# Side-chain substitutions in a minibinder against a GbsR/MarR family regulator

The starting design is a 63-residue minibinder with two helices, and it has no reliably defined position on its target, a GbsR/MarR family transcriptional regulator from Actinomycetes. All structures here are computed, so every effect on binding is a prediction rather than a measurement.

Target sequence: MEEEIIEMAVRTGLPRLTARVHLDLLLSEDGRRTAGELTRRLKVSPASVSVAVNYLVQHGYVRRERDPQRRRDIYVVDDDAWYHSIAISTRQTLEAAQAATSAAETSGLDTPVGQRLAKGGAFLERVSLDMMKSADRWRTLLA

Starting binder sequence: MKKKKIKKLAKELKKALSKMLFNFMFWGLFFKEIDDDDDEVDEMIKEFEKAFKEFQKMIKELK

Backbone model:
Amino acid sequence: MEEEIIEMAVRTGLPRLTARVHLDLLLSEDGRRTAGELTRRLKVSPASVSVAVNYLVQHGYVRRERDPQRRRDIYVVDDDAWYHSIAISTRQTLEAAQAATSAAETSGLDTPVGQRLAKGGAFLERVSLDMMKSADRWRTLLA
Amino acid sequence: MKKKKIKKLAKELKKALSKMLFNFMFWGLFFKEIDDDDDEVDEMIKEFEKAFKEFQKMIKELK
């Protein structure tokens, strides 16, 4: 199960260790980890953890907080990170659908190429809206 | 529209759909790990795999 989840994360563009770090945060009870905790739990070098958490922070998957009492960083995953991730990829696909529709009009809607582009654009738009609708339903169920 | 530009667009459309589908499957599998008897997650995954195959067929015809 966890390996299958990590494989999907890698397919979305995450380096493998970074996906392991991300999943460990997601499965934690409070969504919070220090670098030391990640090093111990995942049994990897502190340098590797540092690279992974910096990547996650840079790309918006995780945010960095400072623990003022212990003078150390805490890495935190938001409850809605999954929803925002789906929304971003859906928006990118909708933009691609609009580009296909525009290209269909430029190619001529009475040409075979124009008709295929229009069909592709309409399909991407429908699938994107359906996926967003599913994500909205999941957000309600998990709230 | 030049053939080269259309091929580039087809590649970008396929890449966008693939990224969206795999991203949605990642979160579906994650939520299934938390709630292991959710048949709706399995149904969503099946529907998205079907949609991906349909789209690949459509894009292949652009050649």
């Amino acid at each position: 199960m966890e390996e299958e989840i990590i494989e999907m994360a890698v397919r979305t563009g995450l380096p493998r260790l970074t996906a392991r770090v991300h999943l460990d945060l997601l499965l934690s009870e409070d969504g919070r980890r220090t670098a030391g905790e990640l090093t111990r739990r995942l049994k990897v070098s502190p340098a590797s953890v540092s690279v992974a958490v910096n990547y996650l922070v840079q790309h918006g998957y995780v945010r960095r907080e400072r623990d003022p009492q212990r003078r150390r960083d805490i890495y935190v995953v938001d409850d809605d990170a999954w929803y925002h991730s789906i929304a971003i990829s859906t928006r990118q696909t909708l933009e691609a659908a609009q580009a296909a529709t525009s290209a269909a009009e430029t190619s001529g809607l009475d040409t075979p190429v124009g008709q295929r582009l229009a069909k592709g654009g309409a399909f991407l738009e429908r699938v994107s809206l359906d996926m967003m609708k599913s994500a909205d339903r999941w957000r309600t169920l998990l709230a | 529209m030049k053939k080269k530009k259309i091929k580039k667009l087809a590649k970008e459309l396929k890449k966008a759909l693939s990224k969206m589908l795999f991203n949605f499957m990642f979160w579906g599998l994650f939520f299934k790990e938390i709630d292991d008897d959710d048949d709706e997650v399995d149904e969503m995954i099946k529907e998205f795999e079907k949609a991906f195959k349909e789209f690949q067929k459509m894009i292949k015809e652009l050649k």

Substitutions are always in the binder. Each mutant is compared with the parent sequence, meaning the best design up to that point.

## The two binder helices

F26V/M58L comes out behind in the prediction. It replaces an aromatic ring in the first helix and a flexible methionine in the second with branched aliphatic side chains. Neither design docks convincingly, so contacts cannot explain the difference.

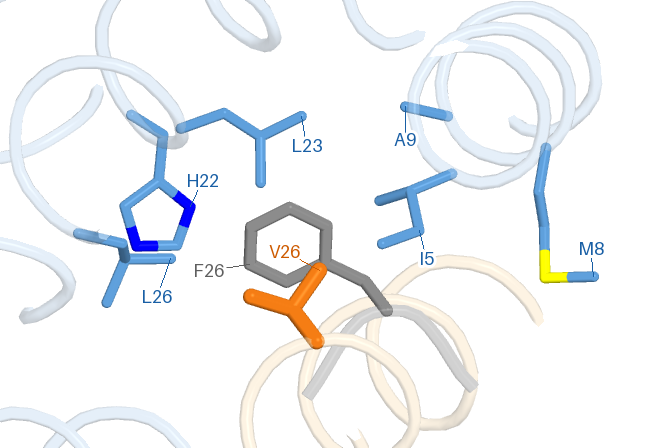
F26V, with the old side chain in gray, the new one in orange, and target residues including Ile5, His22 and Leu26 in blue. Only one of the repeated predictions is pictured each time, with dashes for its possible hydrogen bonds; the text follows the consensus of the predictions, so the two can differ.

F31S/F55Y is predicted to be deleterious. Both substitutions make a hydrophobic position more polar, one in each helix, but the placement remains too uncertain to interpret.

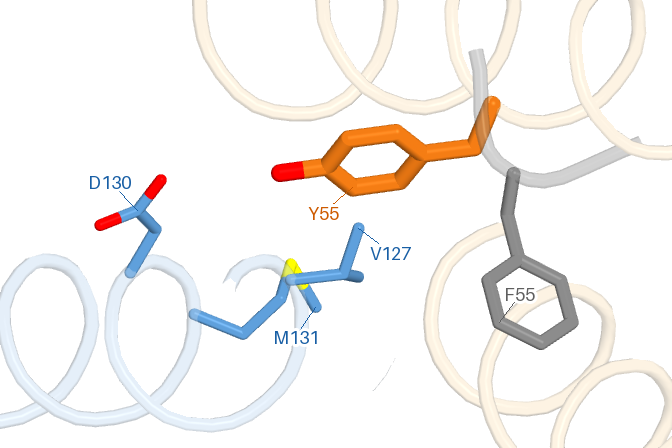
F55Y with target Val127, Asp130 and Met131, the old binder superposed on the new pose.

With E12Y/I59L, the modelled interface improves. The binder now adopts a defined pose, in which Tyr12 of the first helix rests against target Ala96, while Leu59 of the second makes no consistent target contact. A ring plausibly suits this small nonpolar patch better than a carboxylate does, although neither substitution is tested alone. Both enter the parent sequence.

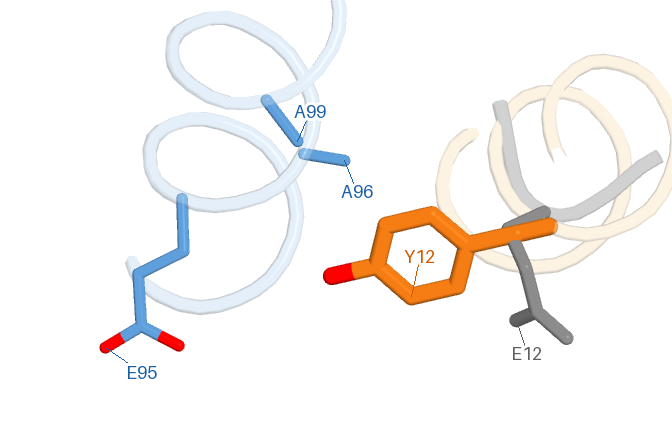
E12Y beside target Glu95, Ala96 and Ala99.

## The binder's hydrophobic face and amino terminus

L21A/F55Y is predicted to diminish binding. In the parent sequence, binder Leu21 touches target Met131, and binder Phe55 lies against target Gly120, Phe123 and Leu124. The mutant has no dependable pose, perhaps because alanine leaves a gap or because the added hydroxyl fits poorly on a nonpolar surface.

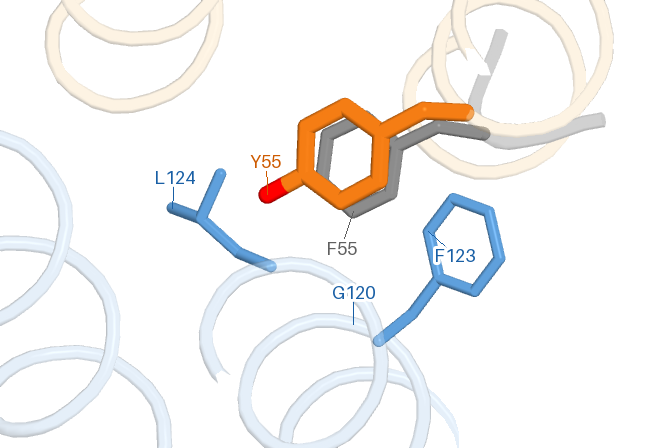
F55Y with target Gly120, Phe123 and Leu124.

F30M is predicted to be neutral and is not retained. Late in the first helix, phenylalanine contacts target Leu26 and Leu27, whereas methionine reaches target Ile5 and Leu26. This aliphatic patch appears to accept either large hydrophobic side chain.

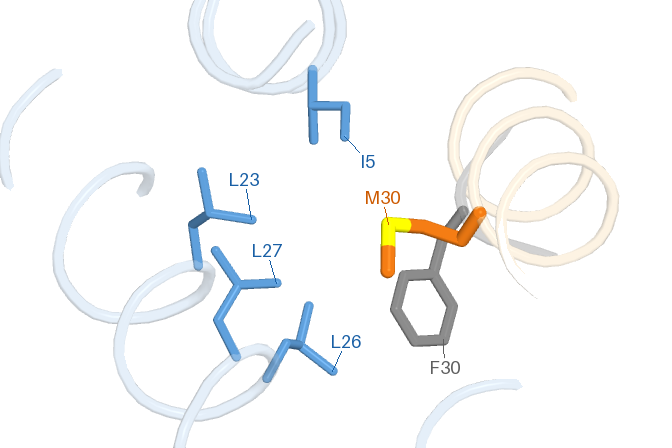
F30M among target Ile5, Leu23, Leu26 and Leu27.

The modelled interface deteriorates with A16F. The backbone of binder Ala16 hydrogen-bonds to target Thr93 in the parent sequence, and the mutant cannot be placed with confidence. The helices probably approach too closely here to admit a phenyl ring.

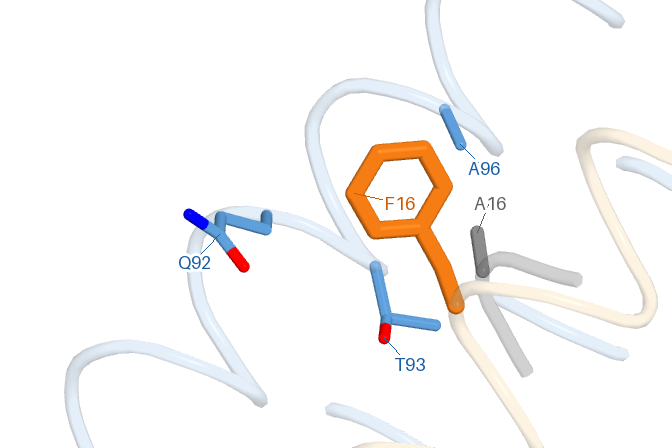
A16F beside target Gln92, Thr93 and Ala96.

A16L/L21I also falls behind in the prediction, and its pose is uncertain. Leucine again adds bulk near target Thr93, while isoleucine changes the branching of the side chain that meets target Met131. Crowding at binder position 16 would agree with the preceding mutant, but either substitution could be responsible.

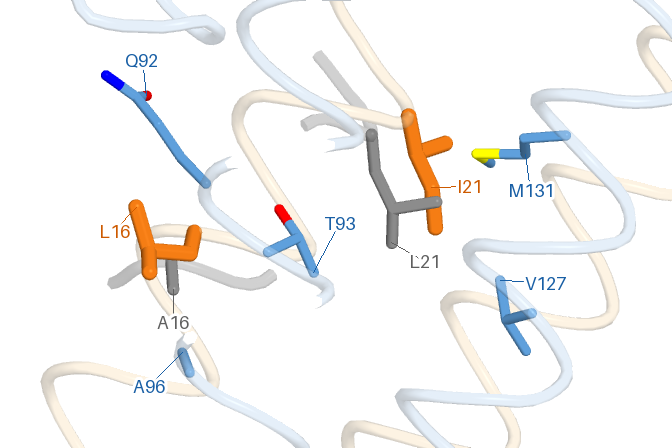
A16L/L21I with target Gln92, Thr93, Ala96, Val127 and Met131.

M1N/M25D is predicted to be strongly deleterious. Binder Met1, in the terminal loop, originally contacts target Ala103, and binder Met25, in the first helix, contacts target Met8. Both become polar, and the defined pose is lost. Placing a charge against methionine may be especially costly, although that effect is not isolated.

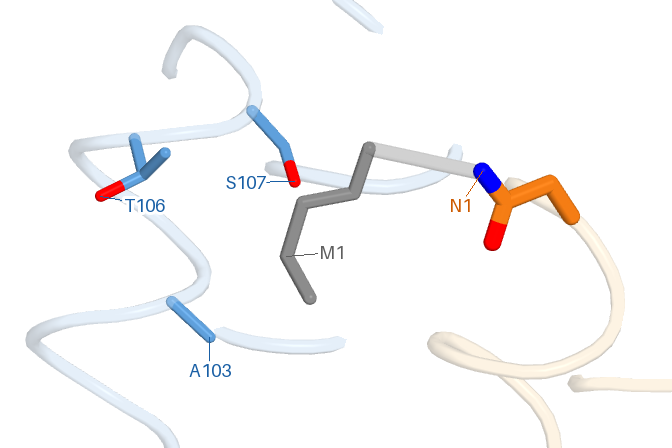
M1N near target Ala103, Thr106 and Ser107, the mutant superposed on the earlier pose.

For M20V/F30A, predicted binding diminishes. Binder Met20 spans target Ser89, Thr90 and Thr93 on one side and Val127, Ser128 and Met131 on the other, while binder Phe30 covers target Leu26 and Leu27. The shorter replacements presumably cannot fill these sites, and no clear docking arrangement emerges.

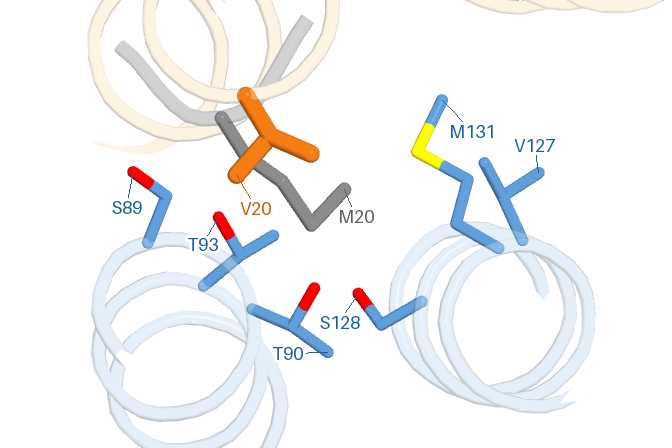
M20V among target Ser89, Thr90, Thr93, Val127, Ser128 and Met131.

## The target surface from Val113 to Trp138

M58R comes out behind in the prediction. Methionine in the second helix lies against target Lys119 and Phe123, but arginine keeps only Phe123, and binder Met20 loses its contact with target Val127. A positive charge may be unwelcome so near the lysine.

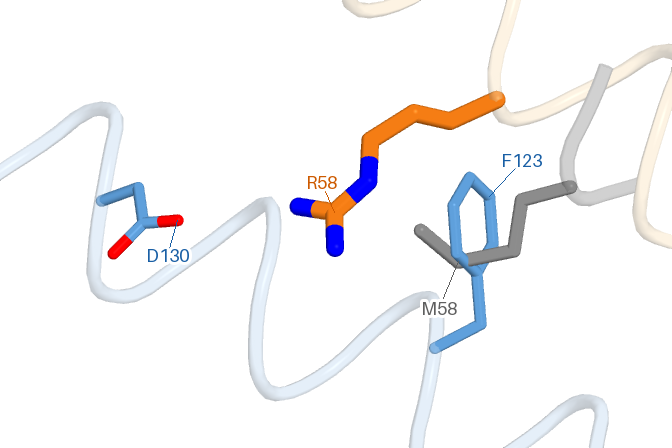
M58R with target Phe123 and Asp130, the old binder superposed on the new pose.

With I6L/M44G, the modelled interface deteriorates and the placement becomes unreliable. In the parent sequence, binder Ile6 meets target Val113, and binder Met44 meets target Trp138. Glycine removes a side chain and may loosen the second helix, though the altered shape at position 6 could also matter.

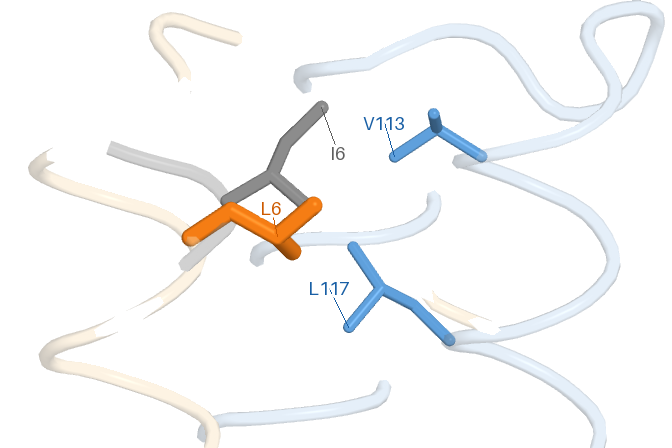
I6L beside target Val113 and Leu117.

F55I is predicted to be deleterious. Isoleucine touches target Val127 instead of the Gly120, Phe123 and Leu124 patch. Binder Trp27 gains target Ala81 while binder Met20 loses target Val127, suggesting a shift in pose. A flat ring probably covers the shallow surface over glycine better than a branched chain does.

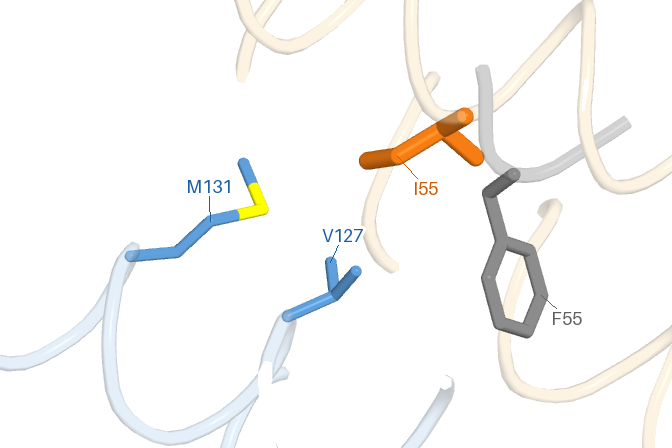
F55I with target Val127 and Met131, the old binder superposed on the new pose.

A51V leaves predicted binding essentially unchanged and is not carried forward. Alanine in the second helix only grazes target Phe123, whereas valine packs against Phe123 and Val127. Binder Phe26 meanwhile loses target His22, which may offset the local gain.

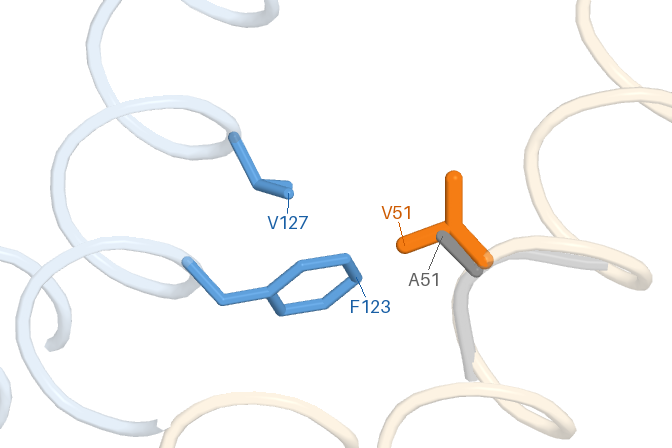
A51V beside target Phe123 and Val127.

## The target's amino-terminal helices, central site and rim

M1Y/F26T is predicted to diminish binding. Before substitution, binder Met1 touches target Ala103, and binder Phe26 nestles among target Ile5, Met8, Ala9, His22 and Leu26. The mutant lacks a settled pose. Both this result and F26V/M58L fit a need for a large side chain at position 26, but each includes another substitution.

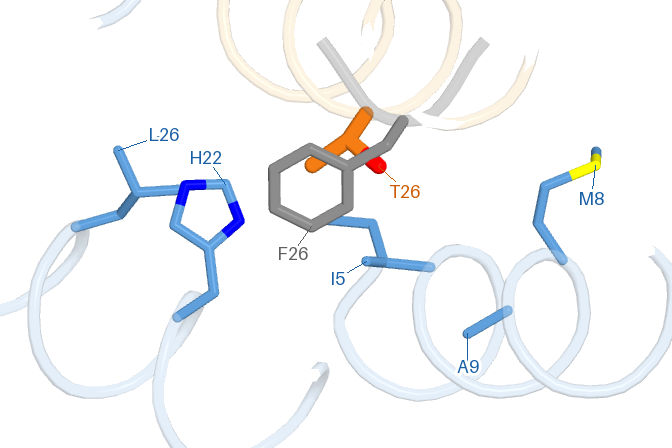
F26T among target Ile5, Met8, Ala9, His22 and Leu26.

M20Q is predicted to boost binding and joins the parent sequence. Glutamine keeps methionine's packing against target Ser89, Thr90, Thr93, Ser128 and Met131, though not Val127. It adds hydrogen bonds to Thr90, Thr93 and both the side chain and backbone of Ser128. Elsewhere, binder Phe48 gains target Asp130, and binder Ala51 gains target Val127. The likely explanation is that an amide of similar reach fills this hydroxyl-lined site while also satisfying its polar groups.

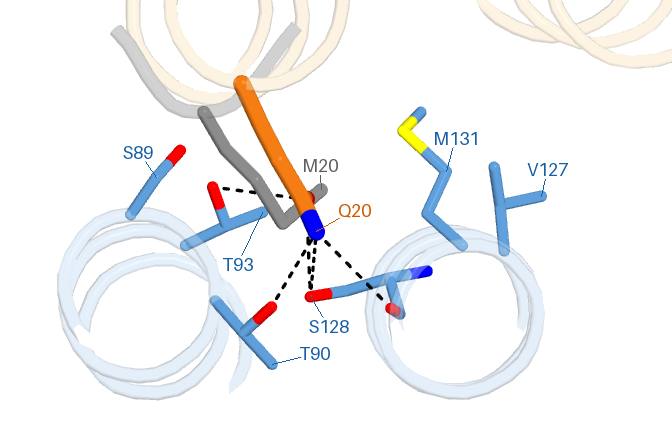
M20Q among target Ser89, Thr90, Thr93, Val127, Ser128 and Met131.

F22L/E33D comes out far behind in the prediction. In the parent sequence, binder Phe22 contacts target Met8 and Thr12, and binder Glu33 contacts target Met1. Both first-helix side chains shrink, and the pose is no longer well defined. Reach may matter even when hydrophobicity and charge are conserved, but the two effects cannot be separated.

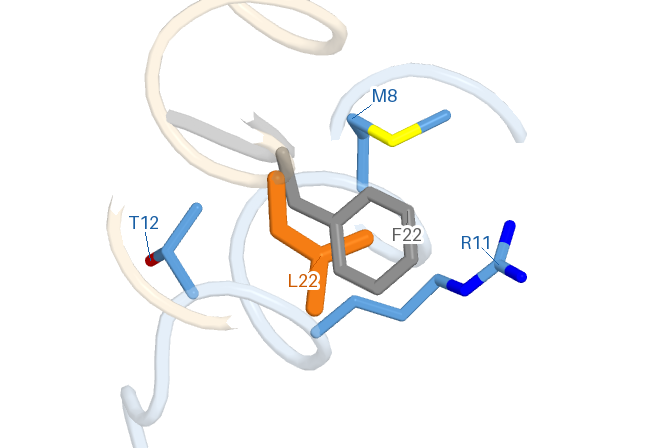
F22L near target Met8, Arg11 and Thr12, the mutant superposed on the earlier pose.

With E33R/M44D, the modelled interface improves greatly, and both substitutions are kept. Binder Arg33 retains the contact with target Met1, adds target Ile5 and forms a salt bridge with target Glu2. Where binder Met44 lay against target Ser134, Arg137 and Trp138, aspartate still touches Ser134, forms a salt bridge with Arg137 and hydrogen-bonds to Trp138. Binder Leu21, Phe22 and Leu29 lose contact with target Met131, Thr12 and Met8, respectively. Better charge pairing appears to outweigh these losses, although neither substitution can be credited alone.

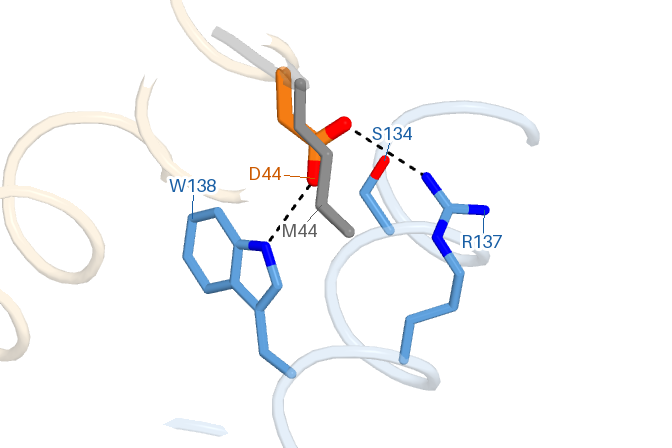
M44D beside target Ser134, Arg137 and Trp138.

## The interface as a whole

The best design combines E12Y/M20Q/E33R/M44D/I59L. It has a confidently modelled interface and comes out far ahead of the starting design in the prediction.

Final binder sequence: MKKKKIKKLAKYLKKALSKQLFNFMFWGLFFKRIDDDDDEVDEDIKEFEKAFKEFQKMLKELK

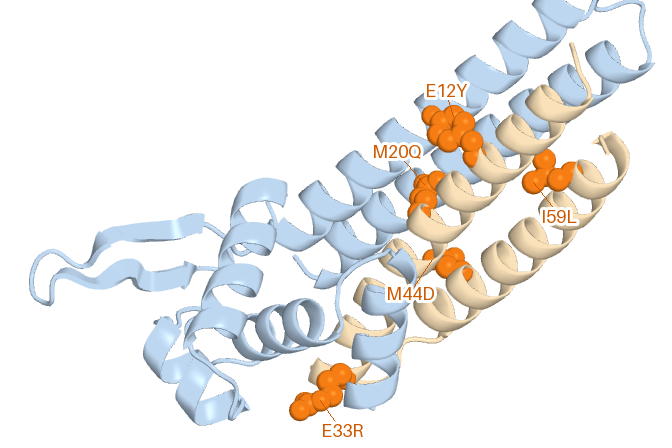
The final complex, with the target in pale blue, the binder in pale orange and side chains that differ from the start as orange spheres.

The predictions favor a polar center surrounded by hydrophobic packing, with complementary charges at the rim. At the center, binder Gln20 pairs with target Thr90, Thr93 and Ser128, binder Asn23 bonds to target Ser85 and Ser89, and binder position 16 is best kept small.

Around it, binder Phe26, Trp27 and Phe30 gather about target Leu26, with methionine tolerated at position 30. Binder Phe24 and Phe31 meet target Trp138, binder Phe55 and Met58 cover the patch around target Phe123, and binder Tyr12 rests on target Ala96. At the rim, binder Arg33 and Asp44 are favored together, opposite target Glu2 and Arg137.

The predictions argue against bulk at binder position 16, isoleucine in place of the ring at 55, and arginine at 58. Less directly, the paired substitutions caution against shrinking residues 20, 22 or 26, adding a hydroxyl at 55, or placing a negative charge at 25 or glycine at 44.